# Nanobody mutations at the interface with a CoA-binding protein

The target was a CoA-binding protein from a Chloroflexota bacterium.

Target sequence: MSTLGVILQDLARDFLAQKRIAIVGVTRDEKGWGRTLYDEFKKRGYDTYAINPARALPKIQCYGSLRELPMKPDGVLLAVPPNVTDQVVREIAELGIPRVWMHRSGGAGAVSEAAIQFCREKNIAVVYGVCPFMYLQPQGFGHKLHYTFAKWFGALPQGA

Starting nanobody, numbered sequentially rather than by an antibody scheme: EVQLVESGGGLVQPGGSLRLSCVGSGRTFSRYFVGWYRQAPGQEPEFLARITNSGYKFYADSVKGRFTISRDLAKSTVYLQMDYLKPEDTAVYYCNAVSPVTLEEAWGQGTQVTVSS

In silico complex, binder last:
């Protein structure tokens, strides 16, 4: 009776149906994944917060941490290395944020098995191992190419 | 741990309406995604609709516009309102609850819906 694929898609879609998203790992590199995700979520009308400890990004209001946000986000998208993911999920749990997406476009991305287990223990829903653009309709050649590679090499959304 | 009880099935004429209820037990039911599936004899189970614990709703194309899922948290109940029913909607309807954290599922035992001309 269960169709695990439908459930995993619904988990990803639930995250993307929220209004307020914080993105951790937005940097000055305008071609980096953090900035790319920030720009796309803003373009699509999300109430989007950029998180960078340096607090200094050109032309983008940036917060140093999730604790500094004026409103609790509905979900956090992590575009950081796994060791940073480990730190941030503790803050996410302390703030009562119910949703995390651990971004991946190649390599390990933001995915940490320890962080996934921690989120499970704290009742935080996690989407990991894939790029959100797979579930936001492709808008350009770069996004289309990434989706094709991710699908071909088996990078499907996994919840825990 | 979560147990589900469906009700509201029955016999209805084509073009009619029916509302199914799924009552969930357990204090964690409000945290689950709750959905409806149906299965006609000799057919594979078909996903119909799901409501998330945040209230977001998904529908299969086959029922979009005719079926509406809703949730009453105070009553621990999820509803499937089925309008403009057709003979091909005849099936056993199952409620499903899924934890968005563990992905573990619970299923009800089903309720029969028969649309007879």
């Amino acid at each position: 009776m269960s169709t695990l694929g439908v459930i995993l898609q619904d988990l990803a879609r639930d995250f993307l149906a929220q209004k307020r998203i914080a993105i951790v790992g937005v940097t000055r590199d305008e071609k980096g994944w953090g900035r790319t995700l920030y720009d796309e979520f803003k373009k699509r009308g999300y109430d989007t917060y950029a998180i960078n400890p340096a607090r200094a990004l050109p032309k983008i209001q940036c917060y140093g941490s999730l604790r500094e946000l004026p409103m609790k986000p509905d979900g956090v998208l992590l575009a950081v290395p796994p060791n940073v993911t480990d730190q941030v999920v503790r803050e996410i749990a302390e703030l009562g944020i119910p949703r995390v997406w651990m971004h991946r476009s190649g390599g390990a991305g933001a995915v940490s098995e320890a962080a996934i287990q921690f989120c499970r223990e704290k009742n935080i829903a996690v989407v990991y191992g894939v790029c959100p653009f797979m579930y936001l309709q492709p808008q350009g050649f770069g996004h289309k190419l990434h989706y094709t590679f991710a699908k071909w090499f088996g990078a499907l959304p996994q919840g825990a | 741990e979560v147990q589900l009880v469906e009700s509201g099935g029955g016999l209805v004429q084509p073009g009619g309406s029916l509302r199914l209820s799924c009552v969930g037990s357990g204090r964690t039911f409000s945290r689950y995604f709750v959905g409806w599936y149906r299965q006609a004899p000799g057919q594979e189970p078909e996903f119909l609709a799901r409501i998330t614990n945040s209230g977001y709703k998904f529908y299969a194309d086959s029922v979009k516009g005719r079926f509406t899922i809703s949730r009453d948290l105070a009553k621990s109940t999820v509803y499937l309102q089925m309008d403009y029913l057709k003979p091909e909607d005849t099936a056993v309807y199952y409620c499903n609850a899924v934890s968005p954290v563990t992905l573990e599922e619970a299923w009800g035992q089903g309720t029969q819906v028969t649309v007879s001309s």

All structures and binding effects described here were computed, and none came from measurements.

## CDR2 and CDR1 opposite target D10 and D14

Step 1 made three mutations in the binder's CDR2: R50Y, N53Y and Y56R. Their predicted consequence was greatly weakened binding relative to the starting design. R50 had packed against target D10 and formed a salt bridge with it, N53 had grazed target R99, and Y56 had rested on target A17. The variant could not be placed reliably on the target, so its contacts were unknown. Loss of the salt bridge was a plausible cause, although this step could not separate the mutations.

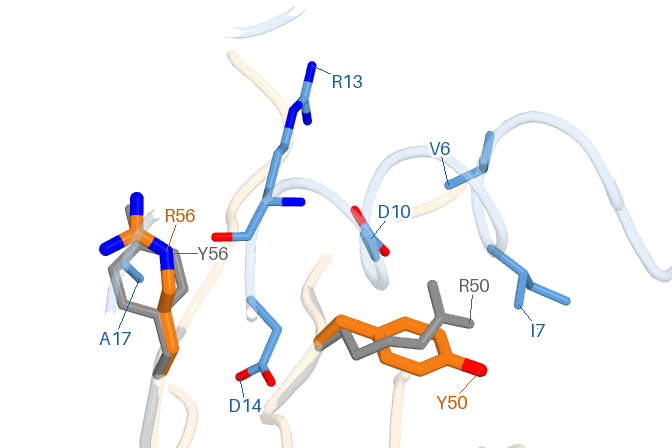
R50Y and Y56R overlaid on the earlier pose near target D10, R13 and A17, with old side chains gray, new ones orange and target residues blue. Each close-up shows one of several predicted models, with close polar atoms joined by dashes; the text follows the consensus of the predictions, so the two can differ.

Step 2 tried R50F alone. Predicted binding by this variant trailed far behind that of the running best, still the starting design. Phenylalanine offered bulk but no positive charge to pair with target D10, and no dependable model of the complex emerged. Replacing this arginine was thus enough to undo the modelled interface, probably because the target's carboxylate needed a charged partner.

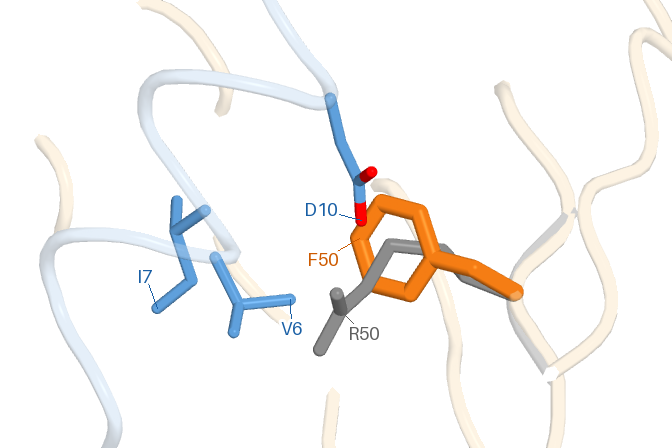
R50F overlaid on the earlier pose, beside target V6, I7 and D10.

Step 3 combined R31Y, F33G and T52E, which appeared highly detrimental to predicted binding and were dropped. Binder R31 had made no lasting contact, but F33 had covered target L11 and D14, and T52 had packed against and hydrogen-bonded to that same aspartate. The variant's position on the target was uncertain. Glycine removed a packing surface and glutamate would have put a negative charge beside target D14, so either could have contributed.

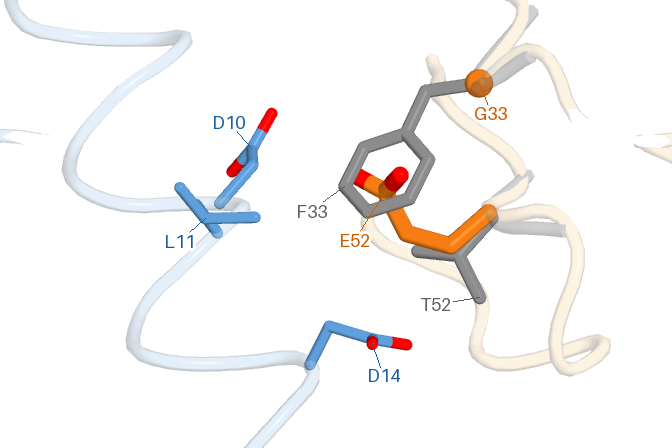
T52E and F33G superimposed on the earlier pose, with target D10, L11 and D14.

Step 4 paired R50F with V98L in CDR3. If both were introduced, binding to the target was expected to weaken sharply, so the starting design remained the running best. Binder V98 had lain against target I7, but there was no trustworthy pose to show what leucine did there. Since R50F had done similar damage by itself, the result said little about V98L.

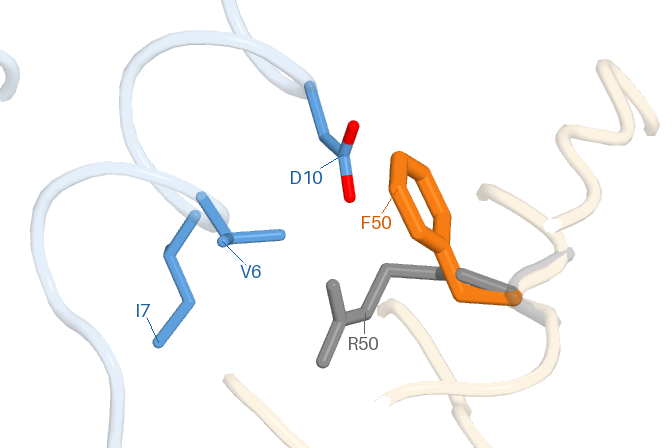
R50F from the double mutant, laid onto the earlier pose near target V6, I7 and D10.

Step 5 introduced F33Y and E104K. Where these were made, the binder's predicted affinity climbed, and the variant became the running best. Y33 kept the ring's packing against target L11 and D14 and extended it to D10, while binder L103 gained contact with target L11. Position 104 had no steady contact as either glutamate or lysine. A ring with a polar tip plausibly suited this mix of leucine and aspartates, though a longer-range effect of the charge reversal could not be excluded.

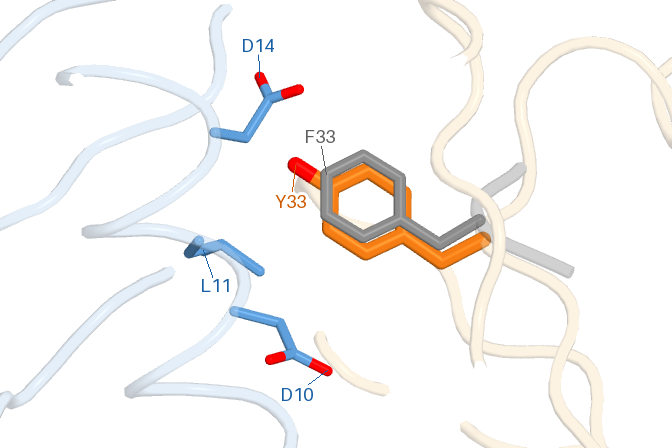
F33Y beside target D10, L11 and D14.

## Position 58 and the CDR contacts around the target helix

Step 6 put F58K on the binder, and computed binding was far down against the running best. F58 had packed against target D10 and R13, whereas lysine only brushed V6, Q9 and D10. Binder Y56 picked up target R13, but binder F47 lost target V6 and binder L103 lost target L11. A nearby aspartate was evidently no guarantee that lysine would help. Poorer packing, perhaps with repulsion from target R13, could have explained the result, and the mutation was not kept.

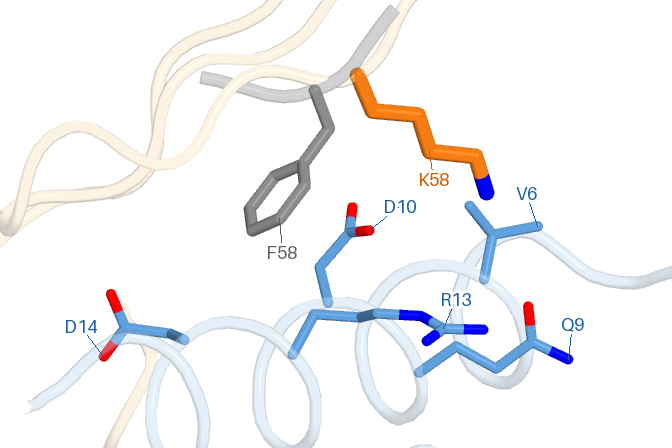
F58K with target V6, Q9, D10 and R13.

Step 7 changed a residue in each CDR through Y33L, R50S and L103K. The predicted consequence was much weaker binding, and none was carried forward. Y33 had covered target D10, L11 and D14, R50 had supplied the salt bridge, and L103 had touched target L4, L11, G159 and A160. No reliable complex was obtained. Serine could not replace the arginine's charge, and lysine seemed a poor match for the target's leucines, but the blame could not be apportioned.

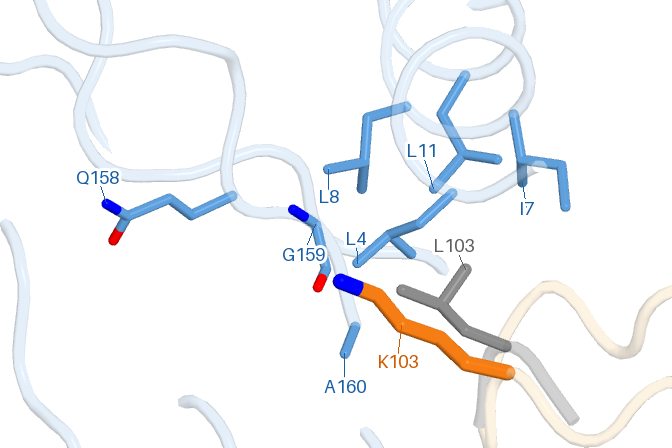
L103K overlaid on the earlier pose, among target L4, L11, G159 and A160.

Step 8 brought together R50S, T52A and F58L. Modelled binding by this variant fell far short of that of the running best, which stayed in place. The mutations removed the charge that paired with target D10, the hydroxyl beside target D14 and the ring lying against target D10 and R13. With no credible pose to inspect, the likeliest reading was that CDR2 had given up too much of its polar chemistry. Leucine at position 58 could not be judged separately.

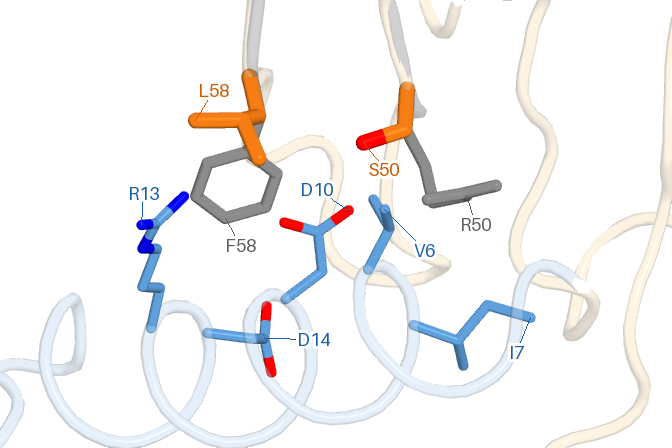
F58L and R50S superimposed on the earlier pose, near target D10, R13 and D14.

Step 9 tested R50W with V101Y, a pair that appeared severely detrimental to computed binding and was discarded. Binder V101 had sat against target R120 and N123, away from the salt bridge between binder R50 and target D10. The new contacts could not be established. Tyrosine might have been too large for its site, but the outcome matched every other variant lacking R50 and needed no further cause.

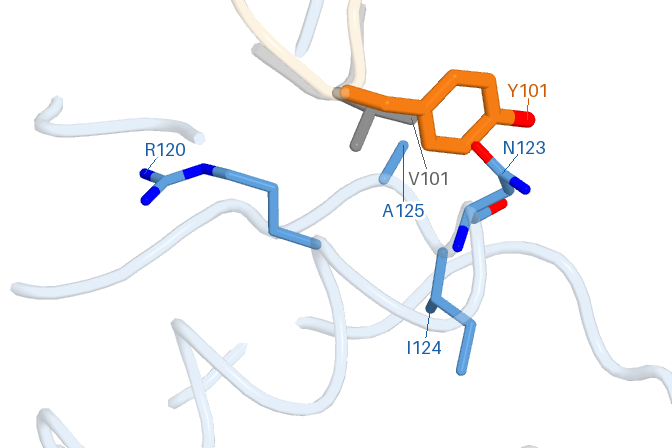
V101Y laid onto the earlier pose, with target R120, N123, I124 and A125.

Step 10 made the single mutation F58I. With it introduced, binding to the target was predicted to improve, and I58 joined Y33 and K104 in the running best. Isoleucine stayed against target D10 but let go of target R13, which binder Y56 took up. That Y56 contact had also appeared with F58K, so it was unlikely to explain the gain alone. Unlike lysine, the compact, uncharged isoleucine preserved the packing on target D10 and V6, which may have been the important difference.

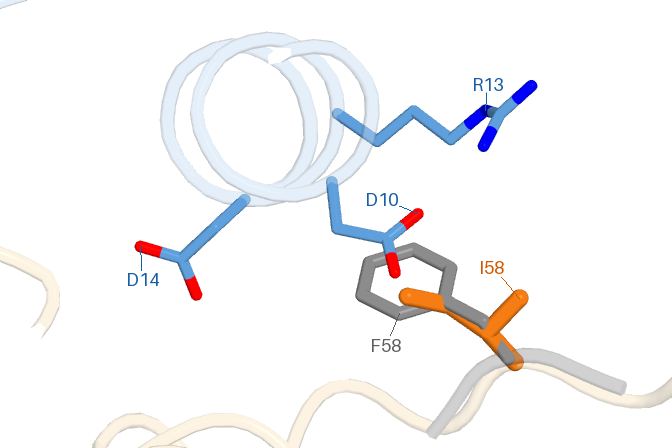
F58I beside target D10, R13 and D14.

## CDR1 and CDR3 around target I7 and L11

Step 11 tried Y33K. Where this mutation was made, predicted affinity dropped steeply, so tyrosine stayed. In the running best, Y33 had packed against target D10, L11 and D14 and by now also hydrogen-bonded to D14. Lysine might have seemed a natural partner for the aspartates, yet the variant had no well-defined bound pose. The site apparently valued a broad ring over target L11 more than an added positive charge.

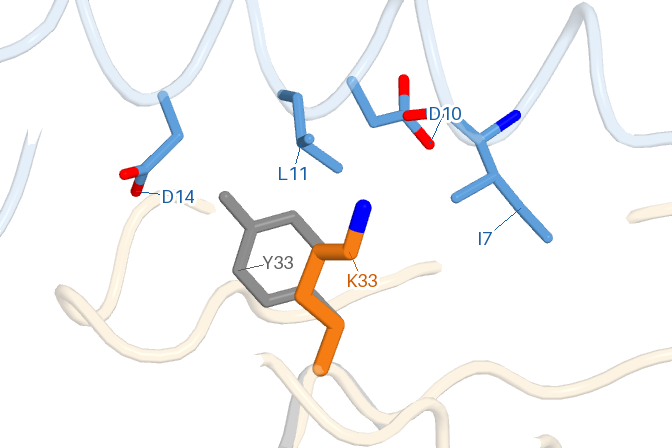
Y33K overlaid on the earlier pose, near target I7, D10, L11 and D14.

Step 12 placed V98I on the binder, with predicted binding down against the running best. Both valine and isoleucine packed against target I7, so the differences lay elsewhere in CDR3. Binder V101 gained target A125, but binder L103 lost target L11 and binder E105 lost target I7. The extra carbon may have nudged the loop off the hydrophobic side of the helix, and valine was retained.

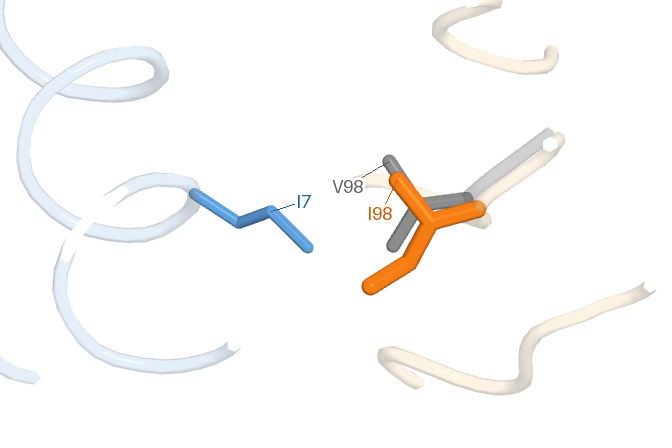
V98I against target I7.

Step 13 combined Y33K with N96S and V101L. The consequence was a large predicted loss of binding, leaving the running best unchanged. Binder N96 had had no consistent target contact, and V101 had packed against target R120 and N123. The variant could not be positioned with any certainty. Because Y33K alone had been enough for such a loss, the effects of the CDR3 mutations remained unknown.

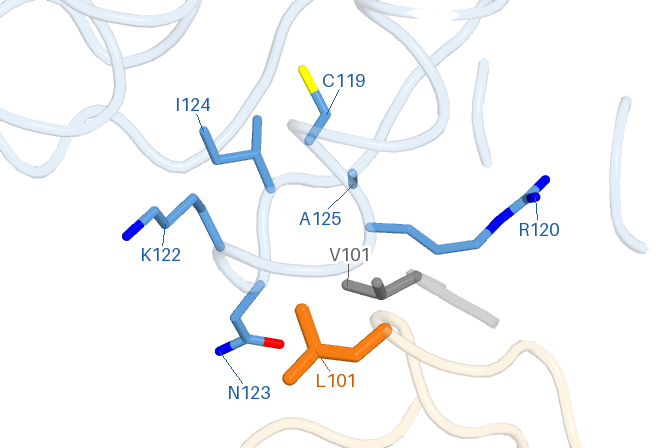
V101L superimposed on the earlier pose, with target R120, N123 and A125.

Step 14 reverted position 33 with Y33F and added P100L. Predicted binding by this variant lagged far behind that of the running best, and neither mutation was kept. The reversion removed the hydroxyl available for bonding to target D14, and leucine replaced a proline that had rested on target L11. No convincing pose remained. Phenylalanine had been tolerated in the starting design, so suspicion fell on the loss of proline's hold on CDR3 shape, but P100L was never tested alone.

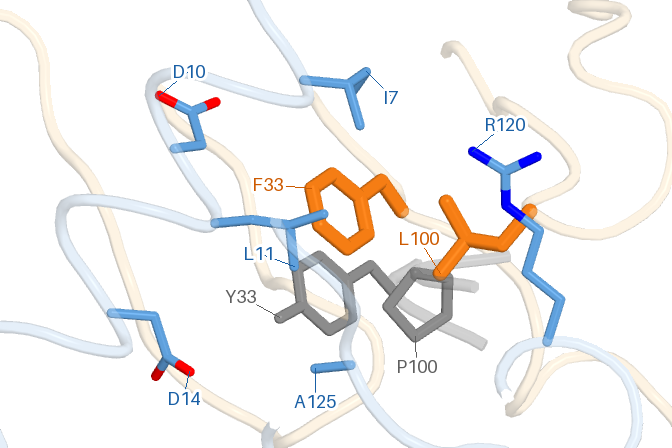
Y33F and P100L laid onto the earlier pose, near target I7, D10, L11 and D14.

## CDR2 near target R13 and A17, and the edge of CDR1

Step 15 introduced N53D, Y56V and K57L. Together they appeared beneficial to predicted binding, and all three entered the running best. Y56 had packed against target R13 and A17, whereas the smaller valine sat against D14 and A17. N53 had only skimmed target D14 and R99, and its replacement put a negative charge close to D14, normally an unfavorable arrangement. Position 57 made no steady contact before or after.

Elsewhere, binder P100 lost target L11 and binder L103 lost target L4. Valine may have fitted the helix more closely, but the contacts did not really explain the gain, and no single mutation could be credited.

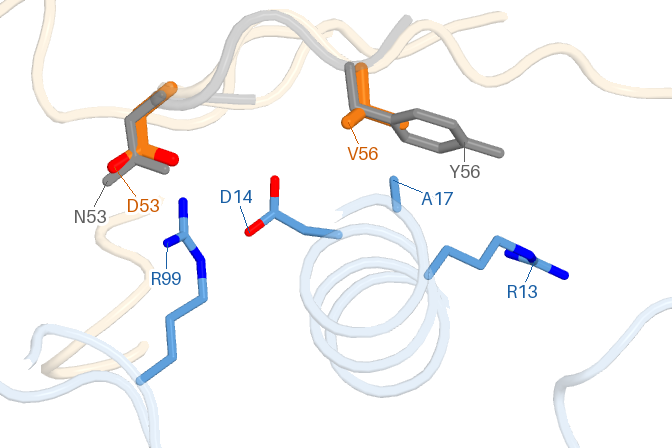
Y56V and N53D with target R13, D14, A17 and R99.

Step 16 made I58H. If histidine was introduced here, binding was expected to improve, and the variant became the running best. I58 had by then been packing against both target D10 and R13, and histidine kept that packing while hydrogen-bonding to each. Binder V56 also gained target R13, although binder Y33 lost its hydrogen bond to target D14. Histidine's ring can both donate and accept hydrogen bonds, which probably suited a site flanked by an acid and a base.

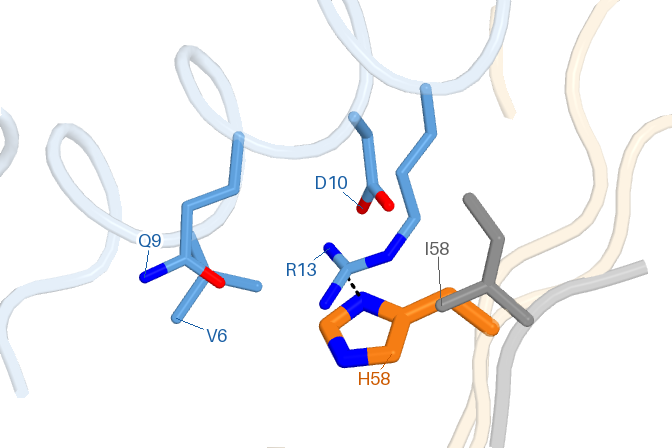
I58H beside target V6, Q9, D10 and R13.

Step 17 put R31S on the binder, and predicted binding was about flat against the running best. Neither arginine nor serine made a persistent contact with the target from this CDR1 position, consistent with a side chain outside the interface. The mutation was not carried forward.

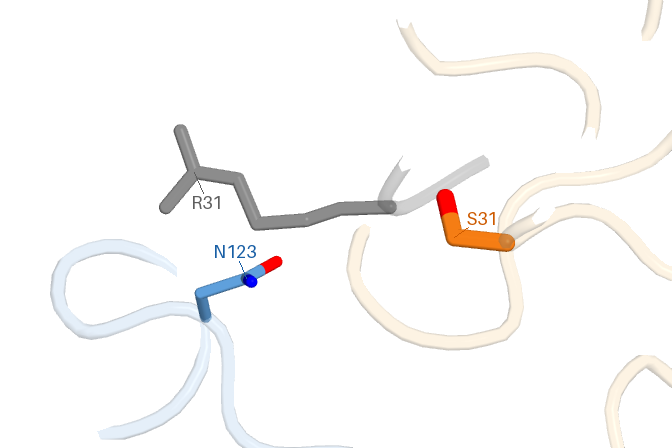
R31S shown with target N123.

## The interface as a whole

The best design overall came from step 16 and was predicted to bind far better than the starting nanobody, with a confidently modelled interface. Relative to the start, it carried F33Y, N53D, Y56V, K57L, F58H and E104K.

Final sequence: EVQLVESGGGLVQPGGSLRLSCVGSGRTFSRYYVGWYRQAPGQEPEFLARITDSGVLHYADSVKGRFTISRDLAKSTVYLQMDYLKPEDTAVYYCNAVSPVTLKEAWGQGTQVTVSS

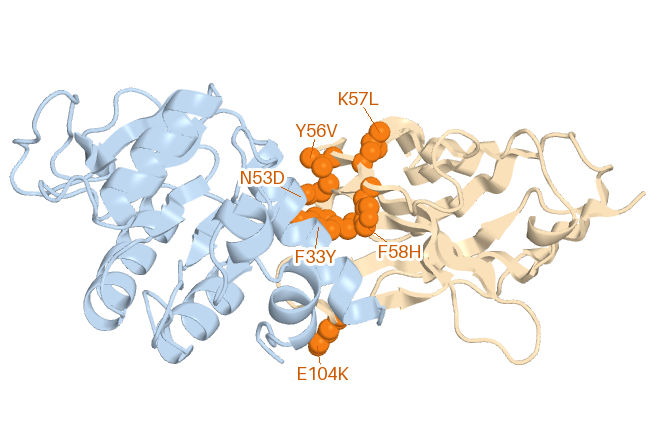
The whole final complex, with the target pale blue, the binder pale orange and the side chains that differ from the start as orange spheres.

The predictions favored a binder that matched both the polar and the hydrophobic stretches of the target's N-terminal helix. On the polar stretch, this meant arginine at binder position 50 for target D10, small hydrogen-bonding side chains at 52 and 54 for target D14, and histidine at 58 for target D10 and R13. An aromatic ring at 33, tyrosine in the best design, spanned the aspartates and target L11. Valine at 56 covered target A17, though it was supported only together with D53 and L57.

On the hydrophobic stretch, the favored design kept nonpolar partners for target V6, I7 and L11 in binder F47, V98 and L103, while binder V101 reached across to target R120 and N123. The predictions argued against replacing R50, putting lysine at 33 or 58 merely because aspartates lay nearby, and enlarging V98 to isoleucine. Changes to T52 and P100 also looked risky, although that evidence came only from combined mutations.